Notebook: nanobody mutants against a plant ADP-ribosyl cyclase/cyclic ADP-ribose hydrolase

Target, ADP-ribosyl cyclase/cyclic ADP-ribose hydrolase from Asteraceae (possibly one domain of it): MAFVMSFLSSSFSVPTKRCRYDVFLSFRGEDTRNNFVDHLYSALIQKGIHAFRDDKALDKGKRISPELLKAIEESRFVVVVFSKNYAHSTWCLDELVKIMECQNQVGQKVFPVFYHVDPSHVRGQKGDFDIAFQGHEKMFRGELNKVNNWRKALVAASDLSGWHVSVDNG
Starting binder, a nanobody, numbered straight along its chain like the target: DVQLVESGGGVVQPGGSLRLSCVASGYSSSYTTFGWYRQAPGKEREKVAHIFISGRTYYADSAKGRFTISRDESKNTVYLQMNSLRPEDTAAYYCRAFDYQELTDYWGQGTLVTVSS

In silico complex, binder last:
Amino acid sequence: MAFVMSFLSSSFSVPTKRCRYDVFLSFRGEDTRNNFVDHLYSALIQKGIHAFRDDKALDKGKRISPELLKAIEESRFVVVVFSKNYAHSTWCLDELVKIMECQNQVGQKVFPVFYHVDPSHVRGQKGDFDIAFQGHEKMFRGELNKVNNWRKALVAASDLSGWHVSVDNG
Amino acid sequence: DVQLVESGGGVVQPGGSLRLSCVASGYSSSYTTFGWYRQAPGKEREKVAHIFISGRTYYADSAKGRFTISRDESKNTVYLQMNSLRPEDTAAYYCRAFDYQELTDYWGQGTLVTVSS
């Protein structure tokens, strides 16, 4: 797990200011459960790093909870794992809007991981991301602010320095 | 429908203090963050202070050590305590709320602060 070891060594090699959580993990469980995110989480726990992991596999129609909003605010780092179905989850997208506001407001460190997805597709909402937004534009026609903020959050996150994970890098 | 009403602005001498109030209605306290912004004539609106749902606060460099944002949920009011005021603090001050259920900004009408001798 070369990527996981690189992230851990580069991000946690120097003592920093304490937060309620060291790492908040934003991910689509359907794409990443029992593989990348589980391995990352286990590695963090093994190093004594306090991580928040929220699985959104069955989150259709649910809204982000106040507890989740607070967890993001009180995290030292945020790792966002973009995957094939990330943008199909409105919960993931709501989460991302909050993450990017924290990044903008207080400079919270956000690490985008492009897990088997092209970063340009995330930024431009192409491919699987386009399919997701075609559905959202139909479902949320009366709520243009939501769709616009979701798109803005994806663009902003894609503009950050991130990590690309391919099949060979695991 | 969120409404924000600012008050507490006025004219004050350099070194003086003012406390701004933002009375909020129609919001969900568990889903709403608040901030203070200001806009001097001919300048862009800029962040001054922000308070998160958790109570964590942030201040622009120009405000650190002099300004304090606080929230009294029982009165539905967000405050900006401004100490050691300078002529550069002269601006219209705006309360902002962001609602994480609707992903929508709300702004008050503003309150004017003038710092002059």

Structures and binding outcomes here are computed, not measured: a structure prediction model is judged on how well it rates each interface.

1. Tyr100His. Tyr100 sits in CDR3 of the binder, where it packs against target residues Leu69, Val97, Lys98 and Glu101 and hydrogen-bonds to Glu101. In the presence of Tyr100His, predicted binding to the target appears essentially unaffected, and the template stays as it was. His100 still packs on Leu69, Lys98 and Glu101 but loses Val97 and the hydrogen bond. Histidine is also aromatic, which may be enough to hold this spot.

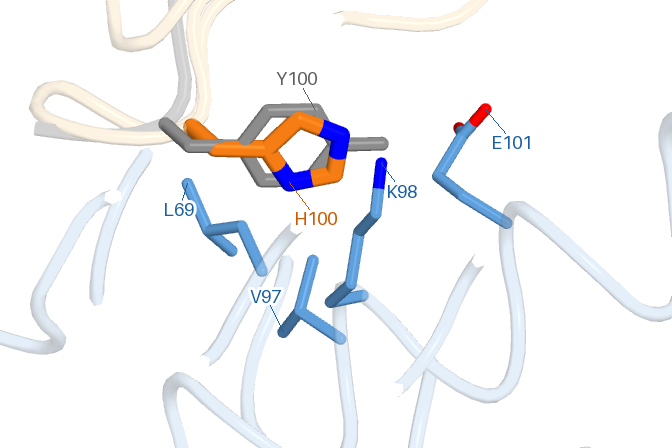
Close-up of Tyr100His with target residues Leu69, Val97, Lys98 and Glu101; the old side chain is gray, the new one orange and the target blue. Here and below, any dashes link polar atoms that lie close in one sampled model; only those that persist from model to model count as bonds in the text.

2. Ser30Gly/Tyr58Arg. Ser30, in CDR1, packs on the target's Pro66. Tyr58, at the end of CDR2, packs on Gln105 and Val106. The effect of Ser30Gly/Tyr58Arg on computed binding is detrimental, so neither change is kept. Gly30 has only marginal contact with Pro66 and Leu69, and Arg58 keeps Val106 but not Gln105. Both positions lose contact, so this mutant alone cannot say which change does the harm.

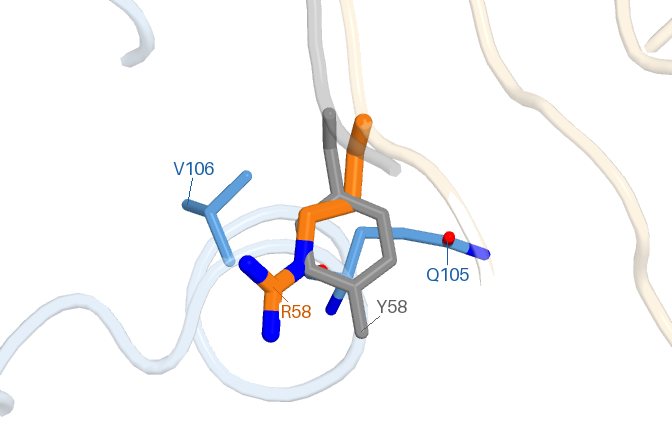
Close-up of Tyr58Arg, from the double mutant, with target residues Gln105 and Val106.

3. Tyr58Arg. This is one of the two previous changes on its own, again replacing the tyrosine that packs on Gln105 and Val106. When introduced into this binder, Tyr58Arg is predicted to impair binding, and the template is unchanged. Arg58 packs on Val106 and its side chain hydrogen-bonds to that residue's backbone, yet this does not rescue the mutant. The likely reason is the exchange of an uncharged aromatic ring for a charged, flexible chain. Tyr58Arg is thus enough for a decline by itself; the part played by Ser30Gly stays open.

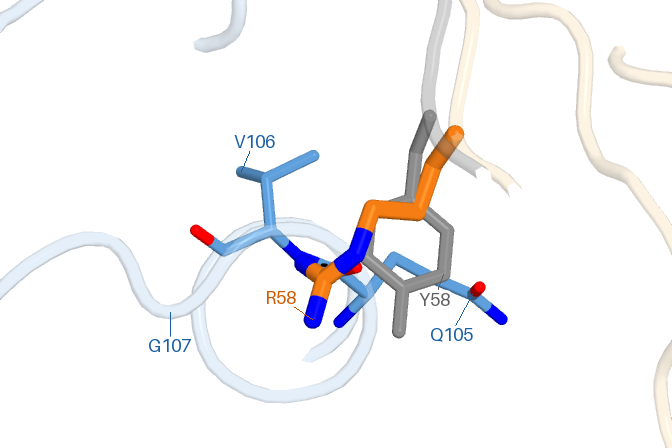
Close-up of Tyr58Arg with target residues Gln105, Val106 and Gly107.

4. Thr104Arg. Thr104 lies late in CDR3 and makes only slight contact with the target's Asn145. Predicted binding change for Thr104Arg: increase. The change is carried forward, and the template now has Arg104. The new side chain packs properly on Asn145, while Tyr58 gives up its packing on Gln105. Arginine is much longer than threonine, and that extra reach probably accounts for the new contact.

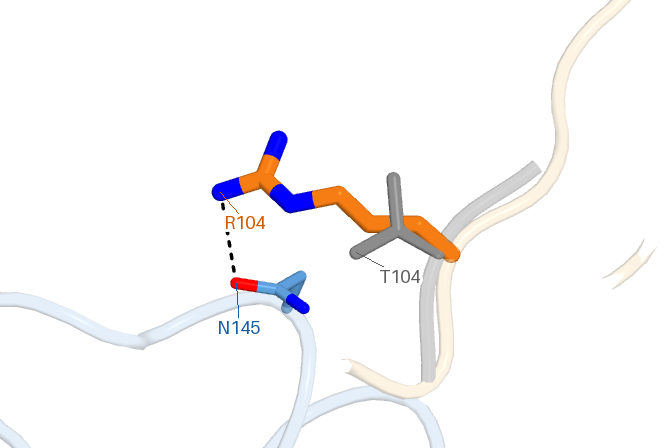
Close-up of Thr104Arg with target residue Asn145.

5. Ser30Glu/Ser54Ala. Ser30 packs on Pro66. Ser54, in CDR2, hydrogen-bonds to the target's Glu73 through both its backbone and its side chain, and packs on Glu74. For the Ser30Glu/Ser54Ala mutant, the modelled affinity declines, and the template keeps both serines. Glu30 still packs on Pro66. Ala54 packs on Lys70 and Glu74 and keeps the backbone hydrogen bond, but it has no hydroxyl with which to make the other one. Arg104 also loses Asn145. The missing hydroxyl may matter, though the two changes are not separated here.

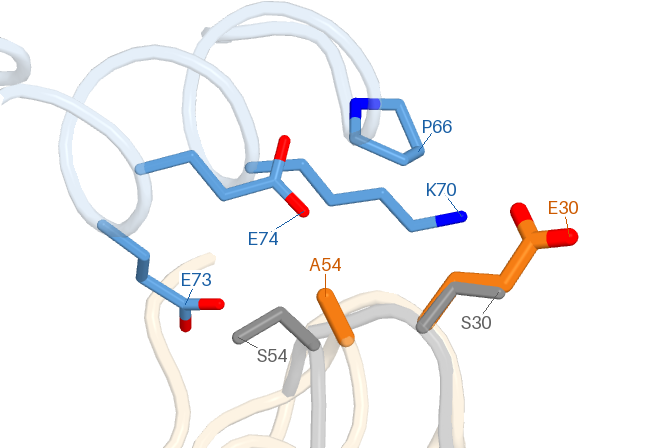
Close-up of Ser30Glu and Ser54Ala with target residues Pro66, Lys70, Glu73 and Glu74.

6. Phe52Leu/Asp105Glu. Phe52, in CDR2, packs on the target's Glu73, Cys102 and Val106. Asp105, near the end of CDR3, has no steady contact with the target. In the presence of Phe52Leu/Asp105Glu, predicted binding appears enhanced, and both changes enter the template. Leu52 packs on Glu73 and Val106 without Cys102, Glu105 still touches nothing steadily, and Phe98 adds packing on Glu101. The contacts do not clearly explain the gain, and the pair leaves open which change brings it.

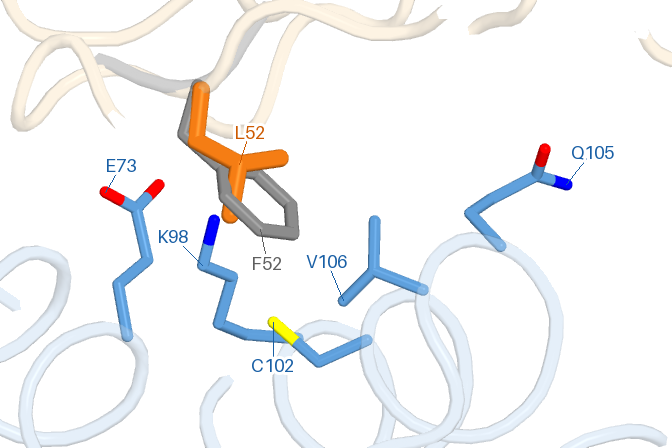
Close-up of Phe52Leu with target residues Glu73, Lys98, Cys102, Gln105 and Val106.

7. Ser54Lys/Phe98Arg. Ser54 now packs on both Glu73 and Glu74 and keeps its two hydrogen bonds to Glu73. Phe98, in CDR3, packs on Val97 and Glu101. The effect of Ser54Lys/Phe98Arg on computed binding is strongly detrimental, and the template is unchanged. The model does not place this mutant reliably, so no new contacts can be read. Two uncharged side chains have become positively charged ones, a plausible source of trouble, but the double mutant cannot divide the blame.

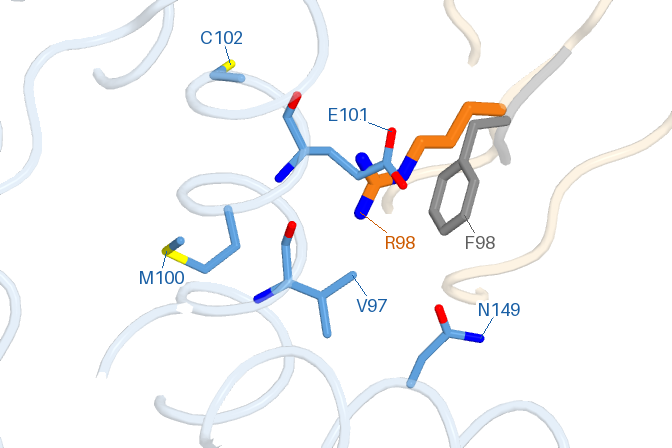
Close-up of Phe98Arg, laid onto the earlier design's pose, with target residues Val97, Met100, Glu101, Cys102 and Asn149.

8. Ser54Arg. The same serine, with its hydrogen bonds to Glu73 and its packing on Glu73 and Glu74, is changed alone. When introduced into this binder, Ser54Arg is predicted to impair binding severely, and Ser54 stays in the template. Arg54 keeps the backbone hydrogen bond to Glu73 and forms a salt bridge with Glu74, but it also packs on Lys70, another positive charge. Its bulk and that repulsion probably outweigh the salt bridge.

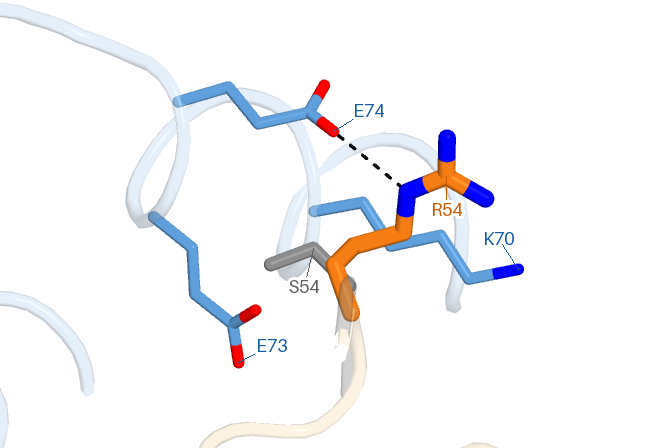
Close-up of Ser54Arg with target residues Lys70, Glu73 and Glu74.

9. Tyr58Phe. In the current template, Tyr58 packs on Val106 alone. Predicted binding change for Tyr58Phe: none to speak of, so the template keeps its tyrosine. Phe58 packs on Val106 just as before. The two side chains differ only by a hydroxyl, which therefore seems dispensable here, whereas the aromatic ring is common to both.

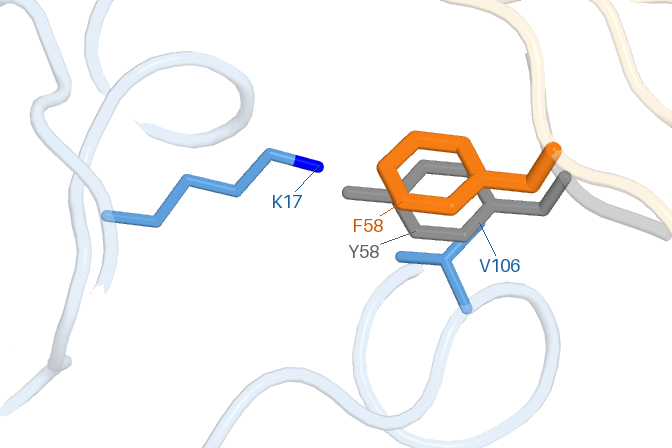
Close-up of Tyr58Phe with target residues Lys17 and Val106.

10. Arg56Ser. The side chain of Arg56, in CDR2, hydrogen-bonds to the backbone of the target's Glu73, but it also lies close to Lys17, which carries the same charge. For the Arg56Ser mutant, the modelled affinity holds about steady, and the template keeps arginine. Ser56 makes no steady contact with the target. Losing a hydrogen bond and a repulsion together may roughly balance out.

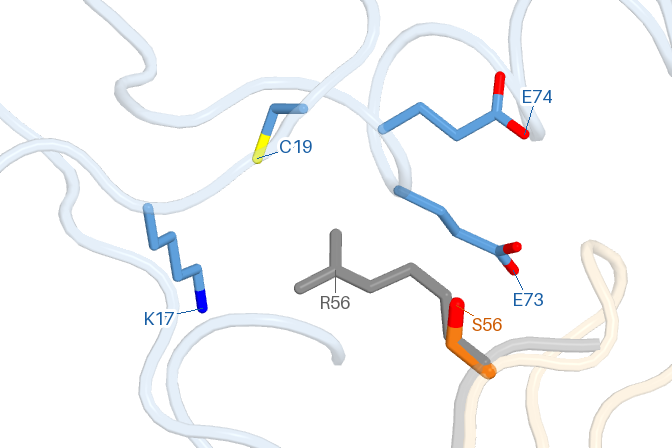
Close-up of Arg56Ser with target residues Lys17, Cys19, Glu73 and Glu74.

11. Ser54Thr. Ser54 again starts with two hydrogen bonds to Glu73 and packing on Glu73 and Glu74. In the presence of Ser54Thr, predicted binding appears much the same, and the template does not change. Thr54 retains all of these contacts and adds packing on Lys70. Threonine has a hydroxyl like serine and is only slightly larger, which fits the result.

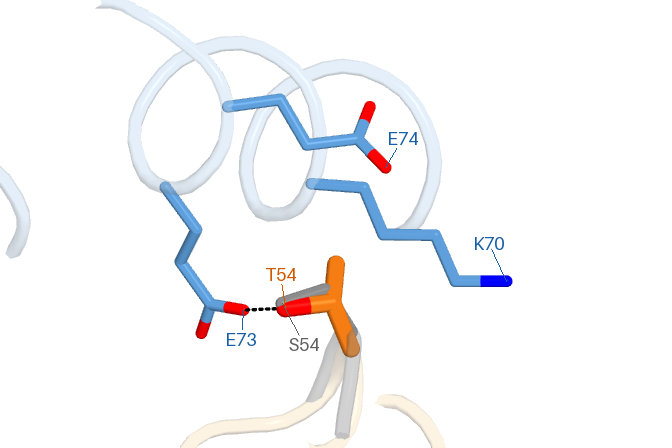
Close-up of Ser54Thr with target residues Lys70, Glu73 and Glu74.

12. His50Val/Ile53Asp. Both residues are in CDR2. His50 hydrogen-bonds to and packs on the target's Gln105; Ile53 packs on Leu69 and Lys70, and its backbone hydrogen-bonds to Glu73. The effect of His50Val/Ile53Asp on computed binding is roughly neutral, and neither change is kept. Val50 packs on Gln105 and Val106, while Asp53 retains only the backbone hydrogen bond. Elsewhere, Lys47 gains a hydrogen bond to the backbone of Gln105 and Tyr100 loses Val97. Gains and losses may offset each other, and the separate effects remain unknown.

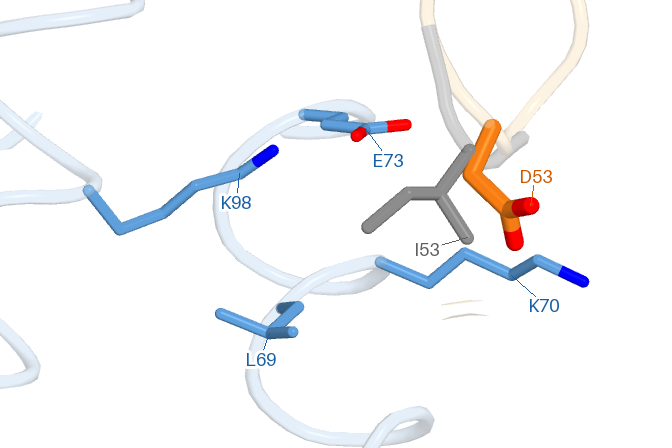
Close-up of Ile53Asp, from the double mutant, with target residues Leu69, Lys70, Glu73 and Lys98.

13. Leu52Phe. This restores the original phenylalanine while leaving Glu105 in place. Leu52 packs on Glu73 and Val106. When introduced into this binder, Leu52Phe has no clear predicted effect on binding, and the template keeps leucine. Phe52 regains Cys102, but His50 loses its hydrogen bond to Gln105. Either hydrophobic side chain seems to suit this patch, so the earlier gain cannot be pinned on Leu52.

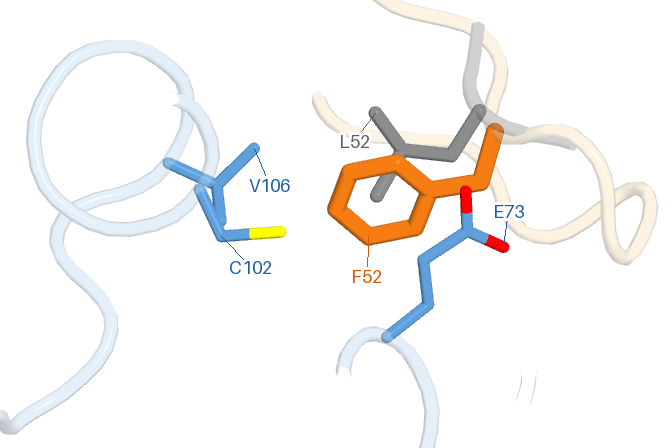
Close-up of Leu52Phe with target residues Glu73, Cys102 and Val106.

14. Ser30Thr. Ser30 packs on Pro66 from CDR1. Predicted binding change for Ser30Thr: practically none, and the template keeps serine. Thr30 packs on the same proline. One small, uncharged residue with a hydroxyl has replaced another, so a similar result is reasonable.

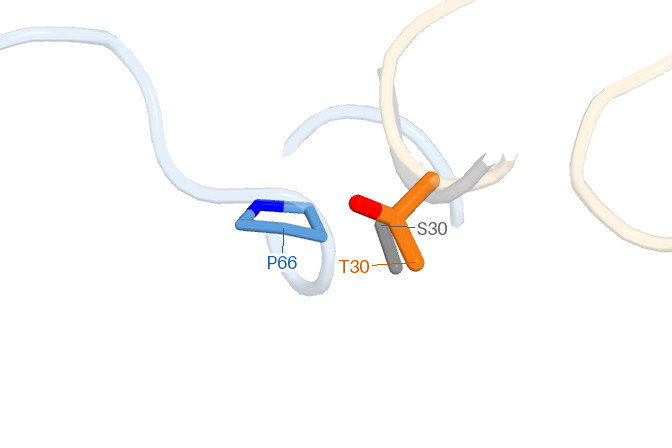
Close-up of Ser30Thr with target residue Pro66.

15. Arg56Lys/Phe98Leu. Arg56 hydrogen-bonds to the backbone of Glu73 near Lys17; Phe98 packs on Val97 and Glu101. For the Arg56Lys/Phe98Leu mutant, the modelled affinity declines, and neither change is kept. Lys56 preserves the hydrogen bond, whereas Leu98 keeps Glu101 but loses Val97. The smaller, non-aromatic side chain at 98 is the likelier cause, since position 56 tolerated serine, but Phe98Leu was not tried alone.

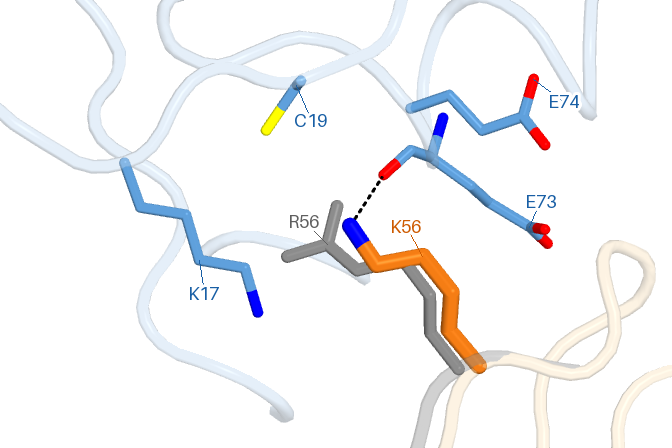
Close-up of Arg56Lys with target residues Lys17, Cys19, Glu73 and Glu74.

The best design by prediction is the template after mutant 6, which carries Phe52Leu, Thr104Arg and Asp105Glu relative to the start.

Final binder: DVQLVESGGGVVQPGGSLRLSCVASGYSSSYTTFGWYRQAPGKEREKVAHILISGRTYYADSAKGRFTISRDESKNTVYLQMNSLRPEDTAAYYCRAFDYQELREYWGQGTLVTVSS

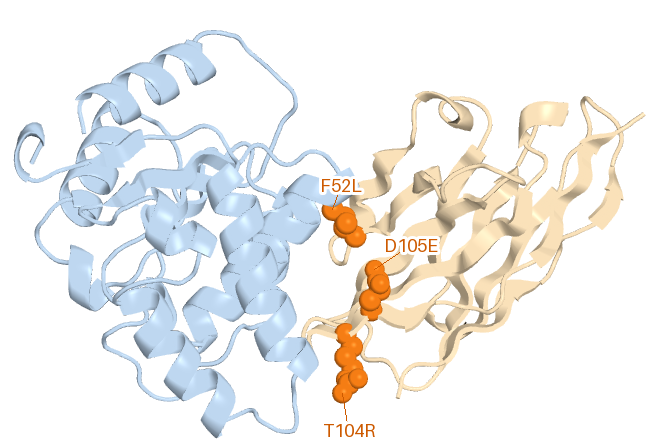
The whole final complex, with the target pale blue, the binder pale orange and the side chains that differ from the start shown as orange spheres.

What this target wants from a binder, as far as the predictions go, is a snug CDR2 and an aromatic CDR3 against its helices. Position 54 favors a small side chain with a hydroxyl, serine or threonine, beside Glu73 and Glu74. Arginine there is strongly disfavored, and lysine fared as badly in a double mutant; alanine is doubtful for the same reason of pairing. Position 58 favors an aromatic ring over Val106, with or without the hydroxyl, and not arginine. Position 52 accepts leucine or phenylalanine. At 98, phenylalanine on Val97 and Glu101 looks worth keeping, since both replacements came with declines, though never alone. Position 100 accepts tyrosine or histidine, and a long arginine at 104 is favored for reaching Asn145. Position 30 takes serine or threonine on Pro66, while glycine and glutamate remain unresolved. Position 56 appears forgiving. Tyr31, Tyr37, Lys47, Arg96 and Leu103 also touch the target in the model, Arg96 through a salt bridge with Glu101, but none was changed, so their importance is untested. Above all, the predictions favor avoiding added positive charge near Lys70 and keeping aromatic packing where it already fits.